# Reading an antibody interface on SR34A, mutation by mutation

The target is the RRM domain of serine/arginine-rich splicing factor SR34A from Arabidopsis thaliana: FRVIVRGLPSSASWQDLKDHMRKAGDVCFAEVTRDSDGTYGVVDYTNYDDMKYAIRKLDDTEFRNPWARGFIRVKKYES

The starting binder is an antibody Fv: VH: QVQLVQSGAEVKKPGASVKVSCKAFGYTFTDYWMHWVRQAPGQGLEWVGWIYPGEDFANYAQKFQGRVTMTRDTSISTAYMELSRLRSDDTAVYYCARGMPGSDALAIWGQGTMVTVSS VL: DIQMTQSPSSVSASVGDRVTIACRASESIDDYLNWYQQRPGKAPQLLIYASSNLQSGVPSRFSGSGSGTDFTLTINSLQPEDFATYYCQQEYGSRDTFGGGTKLEIK

A model of the two together, with the target as the first chain:
Amino acid sequence: FRVIVRGLPSSASWQDLKDHMRKAGDVCFAEVTRDSDGTYGVVDYTNYDDMKYAIRKLDDTEFRNPWARGFIRVKKYES
Amino acid sequence: QVQLVQSGAEVKKPGASVKVSCKAFGYTFTDYWMHWVRQAPGQGLEWVGWIYPGEDFANYAQKFQGRVTMTRDTSISTAYMELSRLRSDDTAVYYCARGMPGSDALAIWGQGTMVTVSS
Amino acid sequence: DIQMTQSPSSVSASVGDRVTIACRASESIDDYLNWYQQRPGKAPQLLIYASSNLQSGVPSRFSGSGSGTDFTLTINSLQPEDFATYYCQQEYGSRDTFGGGTKLEIK
């Protein structure tokens, strides 16, 4: 049950992302990638209800780490 | 047994601030979202906001933006709601309530704290 | 924020009656709707979550239905302890909202 998280600060680590997204449920995988459009992440939840909660509640919310902050978008992952 | 115990009644004058506390028992305080809901005398329920107690992360109803602050002290499993620039129409019972995992369905409620704002 | 409209604002009924309470959302909220009962002088109690799921310990005479914008709470065979005010709550958005409430008076 995978979401994509866009708008991450370039300083975001996979640990920062995992800690933030655990607010919505049980996270079993998190990875941060940097590409030409910026920094994004992929997060796996252990169940569908946690994934849906993340998409509803964490979309358009502030993501912070000690170095930076920004507003993120959380969507269902589309391969 | 899971329960939420709130601080006692408060009487305030217009323009003051109030801080209501909510102490959690019987569960891992940092794992569940805490909501605040108020009810003016003879009126309905009004959602004020939520906080995730595992960190300083909160969201508020639009009408309370700029006047409400939700915080917590994890060492004593206690959530707080502070409302500033009080008006007479802030007179209400203020409840804390805990959601279920993955849901804002409020299964556990505190007993309520009466806040009276009068000149 | 998503607005929730409850109707009726009050209803008077007899023990044994069937009562239906409506809640309408200003936009589609799928099934992200919860129902609460509040007895006089008490904190609210969760009755139904996700439109139709009974909370543990809630009598089977309570039922919920609906999705999208229109939702109903039904009480079959009304009992004296069902005298209370009932509220719907949406949790579809990042900010929750409650309906205005329906006061059920037992005649």

The site spans helical residues (His20, Lys23, Ala24 and much of Asp50 to Lys57), loop residues Gly25 and Asp59, and strand residues including Asp60, Thr61 and Glu62. Target residues carry no prefix, while H: and L: mark the binder's heavy and light chains, each numbered sequentially.

All structures and binding outcomes here are computed predictions, not measurements. Each mutant is built on, and compared with, the best design so far, called the working design.

## L:p.Ser94Tyr

What happens when a small serine in CDR-L3 becomes tyrosine? Predicted affinity stays about the same. L:Ser94 only grazes Arg56 and Lys57, whereas the tyrosine rests against Thr61, and H:Trp50 and H:Asp104 gain packing with Tyr53. The added contacts bring no clear benefit, so serine stays.

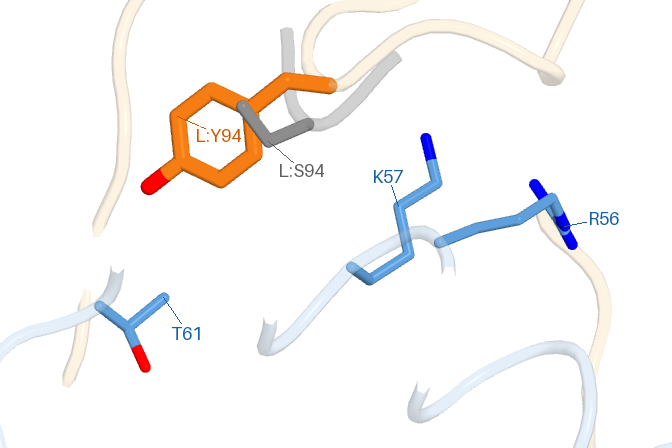
L:p.Ser94Tyr is shown with the old side chain in gray, the new in orange, and target Arg56, Lys57 and Thr61 in blue. Each close-up shows one of several predicted models, with close polar atoms joined by dashes; the text follows the consensus of the predictions, so the two can differ.

## H:p.Trp33Leu

Can leucine stand in for the tryptophan of CDR-H1? By the model, this mutant is less likely to bind. H:Trp33 hydrogen-bonds to the Lys23 backbone and lies against Lys23, Tyr53 and Leu58, while the mutant cannot be placed reliably. Leucine probably offers too little surface to replace the broad ring, which is retained.

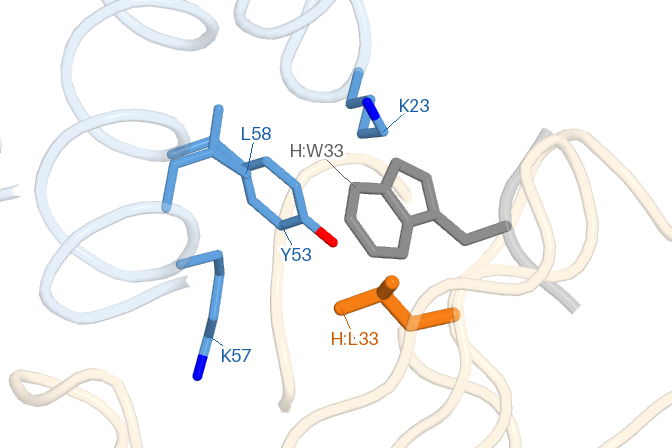
H:p.Trp33Leu is shown with target Lys23, Tyr53, Lys57 and Leu58.

## H:p.Tyr52Ile

How does isoleucine fare in place of a CDR-H2 tyrosine? Predicted affinity increases, and this becomes the working design. The tyrosine leans on Lys23, whereas isoleucine makes no consistent target contact.

Elsewhere, L:Tyr92 now meets Arg56, and L:Ser94 touches Lys57 and hydrogen-bonds to the Asp59 backbone. H:Trp33 loses its hold on Lys23, and H:Phe57 leaves Leu58. Removing the ring may let the Fv settle in a way that favors CDR-L3.

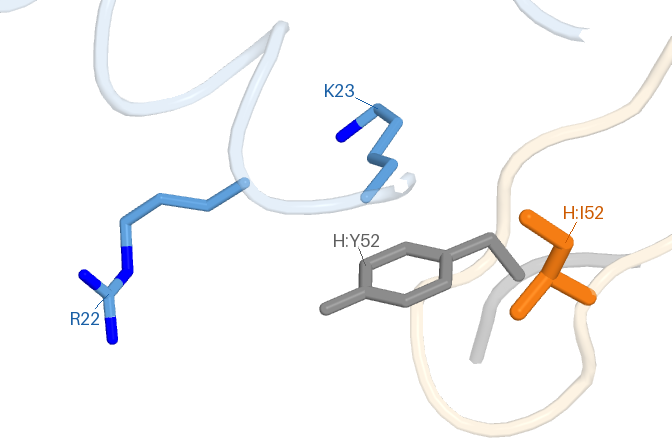
H:p.Tyr52Ile is shown with target Arg22 and Lys23.

## H:p.Phe57His

Does it matter which ring sits at this CDR-H2 position? With histidine, predicted affinity is far lower. H:Phe57 nestles against His20, Lys23 and Thr61, but the mutant's placement is uncertain. A smaller, more polar ring seems a poor substitute for that nonpolar face, and phenylalanine stays.

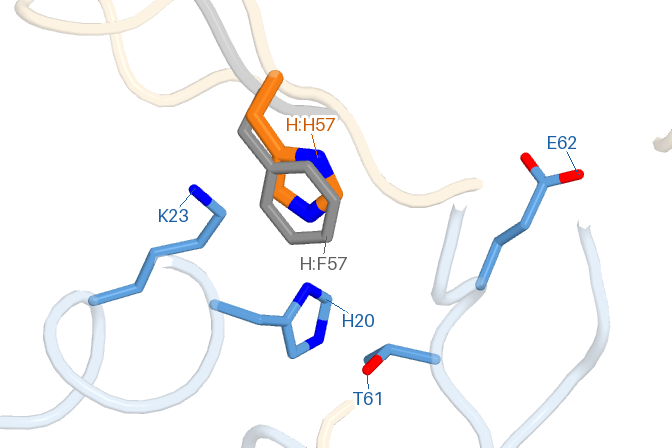
H:p.Phe57His is laid onto the earlier design's pose, with target His20, Lys23, Thr61 and Glu62.

## H:p.Asn59Arg

What does a positive charge do farther along CDR-H2? The model finds the mutant much less likely to bind, and it is dropped. H:Asn59 sits at the fringe of Asp60 and Thr61. Arginine could in principle pair with Asp60, but no dependable arrangement emerges, so contacts cannot explain the loss.

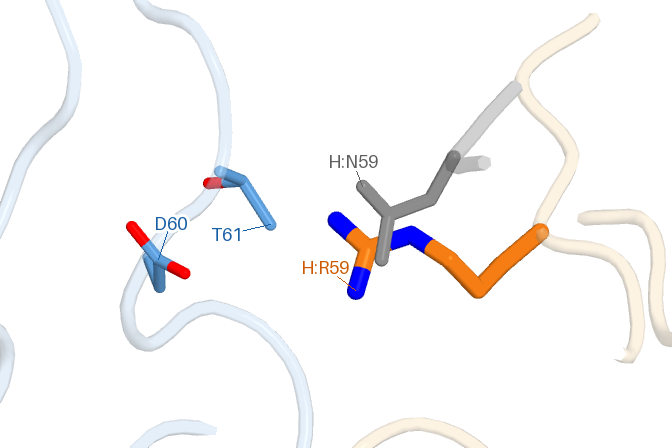
H:p.Asn59Arg is shown with target Asp60 and Thr61.

## H:p.Asn59Tyr

And tyrosine at the same position? Predicted affinity decreases. The tyrosine hydrogen-bonds to the Asp60 backbone and contacts Thr61, while H:Trp33 and H:Asp104 gain hydrogen bonds to the Lys23 backbone and Tyr53, respectively.

However, L:Arg95 loses its salt bridge and hydrogen bond with Asp60, and L:Tyr92 loses its packing against Arg56. A bulky residue here may disturb the light chain's contacts, which could also account for the arginine result. Asparagine stays.

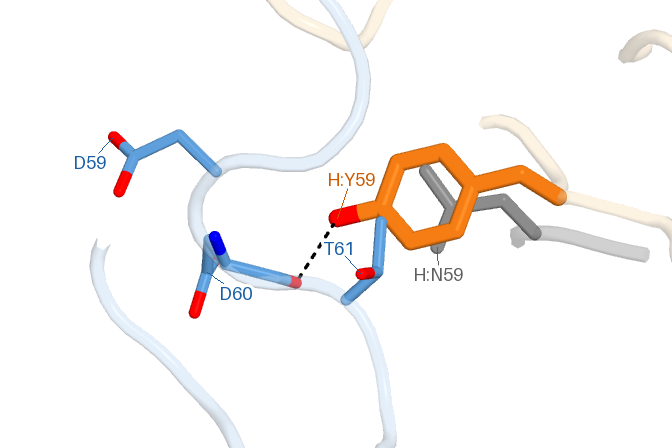
H:p.Asn59Tyr is shown with target Asp59, Asp60 and Thr61.

## L:p.Arg95Trp

What if CDR-L3 trades its arginine for a large aromatic residue? The mutant is less likely to bind, by the model. L:Arg95 forms a salt bridge with Asp60 and a hydrogen bond to its backbone, whereas the tryptophan version has no well-defined placement. The missing charge pair is a plausible cause, and arginine is kept.

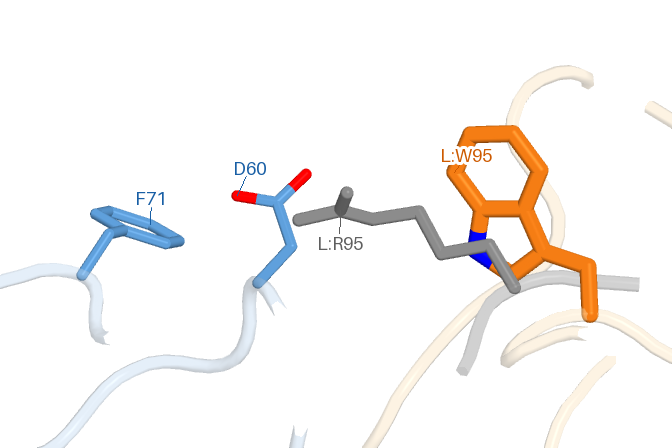
L:p.Arg95Trp is shown with target Asp60 and Phe71.

## L:p.Ser94Tyr with H:Ile52 in place

How does this tyrosine behave on the current working design? Predicted affinity decreases sharply. By now L:Ser94 shares a backbone-to-backbone hydrogen bond with Arg56, touches Lys57 and bonds to the Asp59 backbone. The mutant cannot be positioned with confidence and is set aside. A previously neutral mutation has become costly, apparently because serine now has contacts to lose.

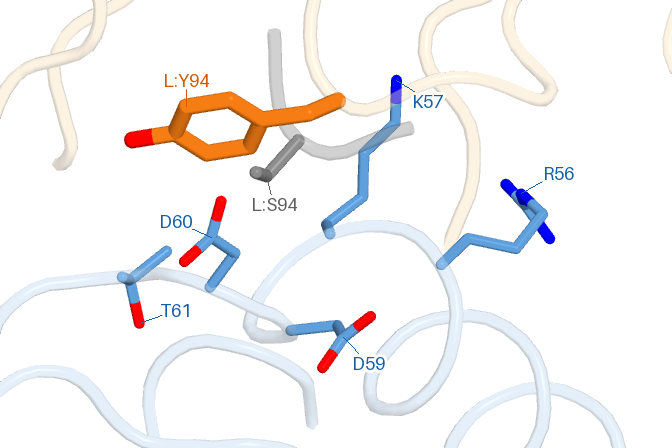
L:p.Ser94Tyr is shown with target Arg56, Lys57, Asp59, Asp60 and Thr61.

## H:p.Gly102Lys

What follows when a glycine in CDR-H3 becomes lysine? Predicted affinity is far higher, making this the working design. Glycine merely brushes Tyr53 and Arg56. Lysine forms a salt bridge with Asp50, hydrogen-bonds to the Ala24 backbone and lies along Tyr53. Both parts of the side chain seem useful: the hydrocarbon stem suits an aromatic neighbor, and the charged tip suits carboxylate and carbonyl oxygens.

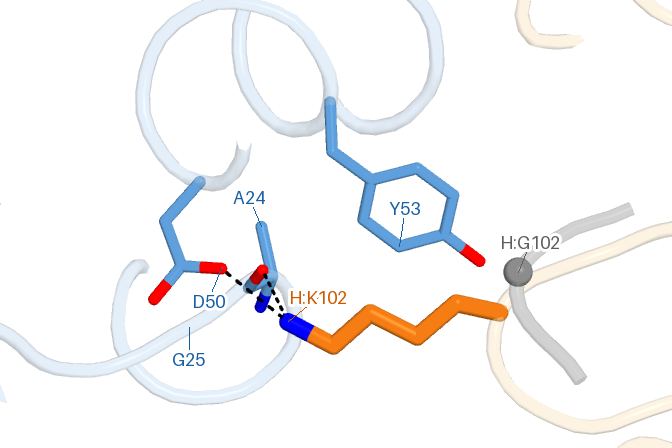
H:p.Gly102Lys is shown with target Ala24, Gly25, Asp50 and Tyr53.

## H:p.Asp104Asn

Is a neutral amide equivalent to the acid in CDR-H3? Predicted affinity is lower, so aspartate remains. Its salt bridge with Lys57 gives way to a glancing contact. Because the two side chains are nearly the same size, charge is the likely difference.

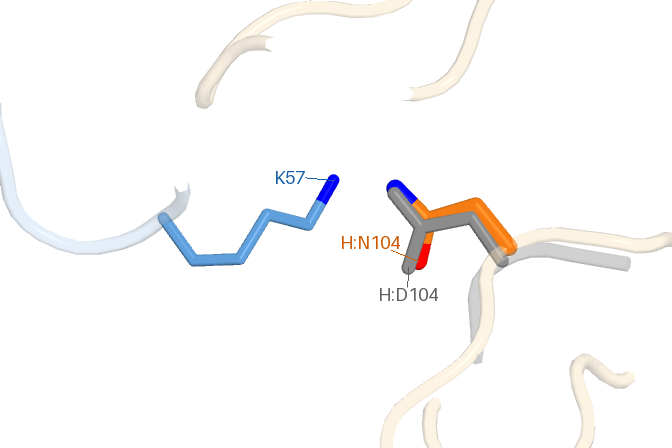
H:p.Asp104Asn is shown with target Lys57.

## L:p.Tyr92Asp + L:p.Ser94Tyr

How do an aspartate and a tyrosine act together in CDR-L3? By the model, the pair makes binding far less likely, and neither is kept. L:Tyr92 lies against Arg56 and hydrogen-bonds to it through its own backbone, but aspartate hardly reaches it. L:Tyr94 preserves the Arg56 and Lys57 contacts, exchanging the Asp59 bond for packing and a hydrogen bond with Asp60.

L:Arg95 loses its bond to the Asp60 backbone, while L:Tyr32 gains a hydrogen bond to Lys52 and L:Glu91 a salt bridge with Arg56. This mutant alone cannot tell us which mutation is responsible.

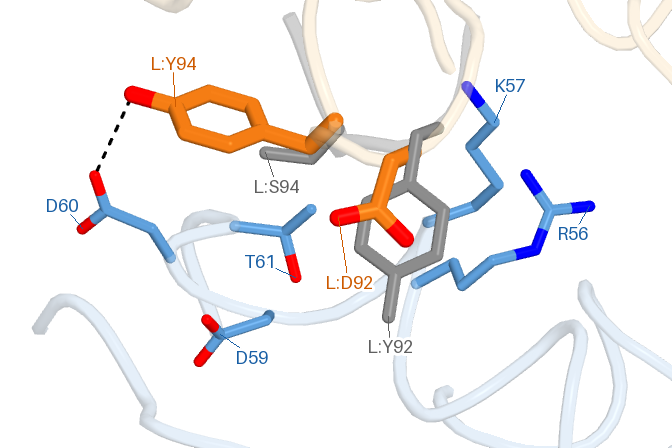
L:p.Tyr92Asp + L:p.Ser94Tyr is shown with target Arg56, Lys57, Asp59, Asp60 and Thr61.

## H:p.Glu55Asp + L:p.Gly93Thr

What about a shorter acid in CDR-H2 combined with threonine in CDR-L3? The model rates this mutant more likely to bind, and both mutations enter the working design. H:Asp55 keeps the salt bridge with Lys23 but loses glutamate's packing there. The L:Thr93 backbone bonds to Lys57 just as glycine's does. These contacts do not explain the gain, and neither mutation can be credited separately.

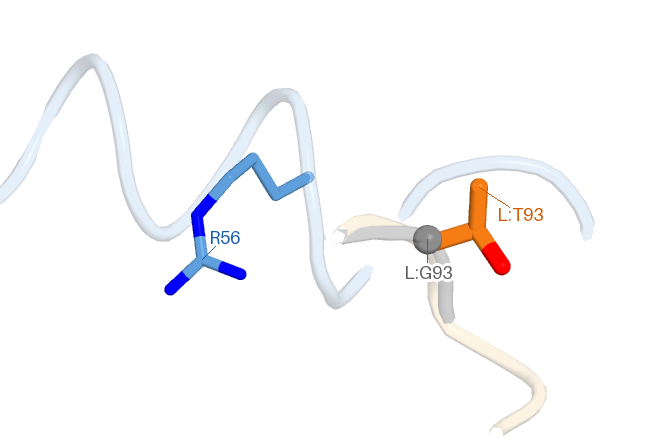
L:p.Gly93Thr is shown with target Arg56.

## L:p.Tyr92Asp

What does this aspartate do by itself? Predicted affinity is essentially unchanged, and tyrosine stays. The backbone hydrogen bond to Arg56 survives, a salt bridge replaces the ring's packing, and L:Glu91 also pairs with Arg56. This points to L:Tyr94 as the main liability in the earlier pair, although the backgrounds differ.

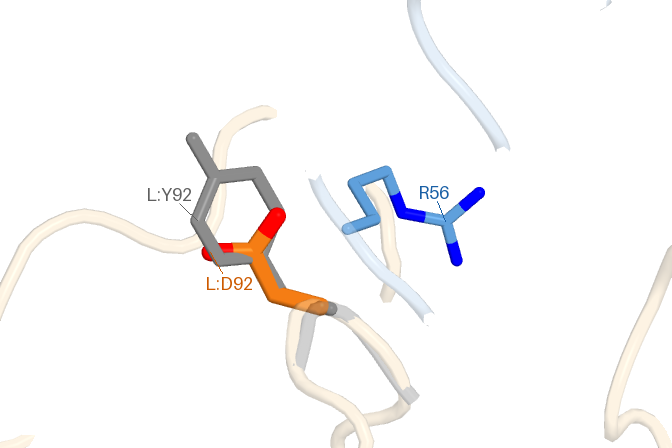
L:p.Tyr92Asp is shown with target Arg56.

## L:p.Ser94Gly

What if this CDR-L3 position has no side chain at all? Predicted affinity decreases. Glycine maintains the backbone bond with Arg56 but gives up the Lys57 packing and the hydrogen bond to Asp59. Serine is retained, seemingly small enough to fit where tyrosine struggles while making contacts that glycine lacks.

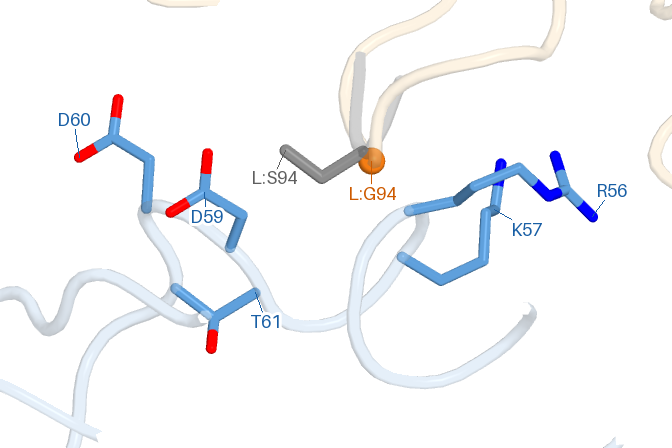
L:p.Ser94Gly is shown with target Arg56, Lys57, Asp59, Asp60 and Thr61.

## H:p.Phe57Arg

How does arginine compare with the phenylalanine of CDR-H2? Predicted affinity is much lower, and the mutation is discarded. Arginine hydrogen-bonds to His20 and still lies against His20 and Lys23, but abandons Thr61 and Glu62.

H:Asp55 gains packing with Lys23 and L:Glu91 a salt bridge with Arg56, while L:Tyr92 and L:Arg95 lose hydrogen bonds to Arg56 and Asp60, respectively. Together with the histidine result, this suggests a preference for a nonpolar ring spanning helix and strand.

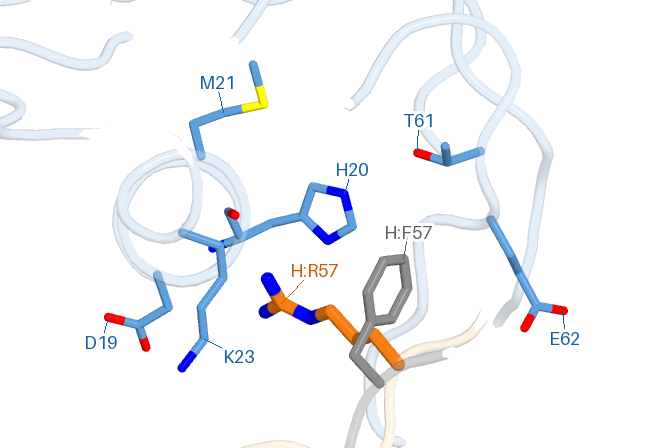
H:p.Phe57Arg is shown with target residues including His20, Lys23, Thr61 and Glu62.

## L:p.Arg95His

Can histidine take over from arginine in CDR-L3? Binding becomes less likely, by the model, so arginine stays. The salt bridge and backbone hydrogen bond at Asp60 dwindle to a faint touch. Histidine is shorter and mostly uncharged, so, like tryptophan, it probably cannot supply the positive tip that Asp60 favors.

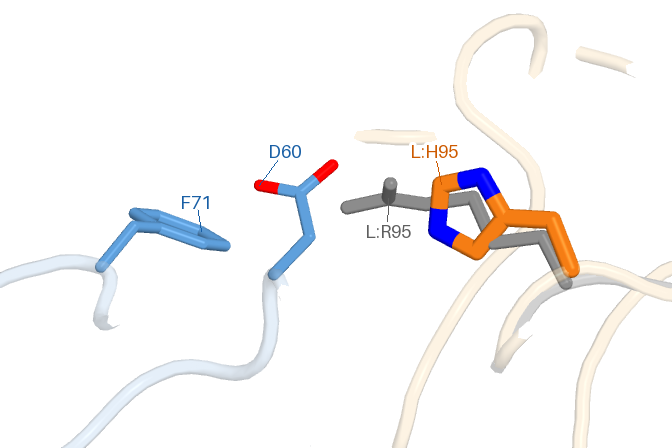
L:p.Arg95His is shown with target Asp60 and Phe71.

## The resulting design and what the target wants

The best design overall carries H:p.Tyr52Ile + H:p.Glu55Asp + H:p.Gly102Lys + L:p.Gly93Thr: VH: QVQLVQSGAEVKKPGASVKVSCKAFGYTFTDYWMHWVRQAPGQGLEWVGWIIPGDDFANYAQKFQGRVTMTRDTSISTAYMELSRLRSDDTAVYYCARGMPKSDALAIWGQGTMVTVSS VL: DIQMTQSPSSVSASVGDRVTIACRASESIDDYLNWYQQRPGKAPQLLIYASSNLQSGVPSRFSGSGSGTDFTLTINSLQPEDFATYYCQQEYTSRDTFGGGTKLEIK

Its predicted affinity is far higher than that of the starting Fv, though confidence in the modelled interface is moderate.

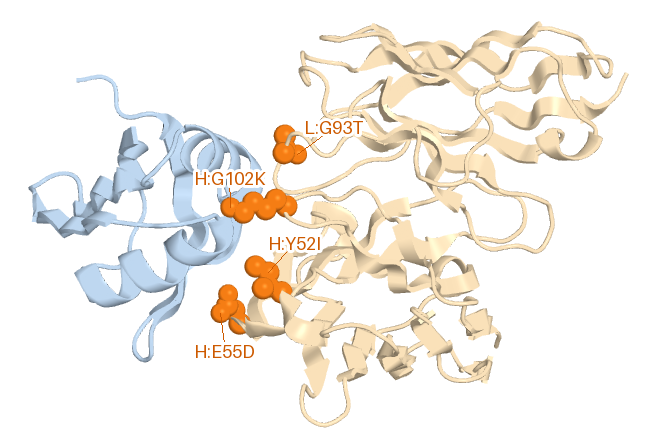
The whole final complex is shown with the target in pale blue, the binder in pale orange and the mutated side chains as orange spheres.

The predictions favor charges matched to local partners. Long, positive side chains suit H:Lys102 opposite Asp50 and L:Arg95 opposite Asp60. An acid suits H:Asp104, which joins L:Asp96 at Lys57, while H:Asp55 pairs with Lys23.

They also favor broad aromatic surfaces at H:Trp33, against Tyr53 and Lys57, and at H:Phe57, across His20, Lys23, Thr61 and Glu62. CDR-L3 holds Arg56 and Lys57 largely through its backbone, with small, polar L:Ser94 reaching Asp59. Either tyrosine or aspartate serves at L:92, and isoleucine is preferred to tyrosine at H:52. H:Asp55 and L:Thr93 are supported only as a pair.

The predictions disfavor removing the charge at H:104 or L:95, shrinking H:Trp33, making H:57 polar, enlarging H:Asn59, or replacing L:Ser94 once it is engaged. New hydrogen bonds do not guarantee higher predicted affinity, so weigh each against what is lost across the rest of the interface.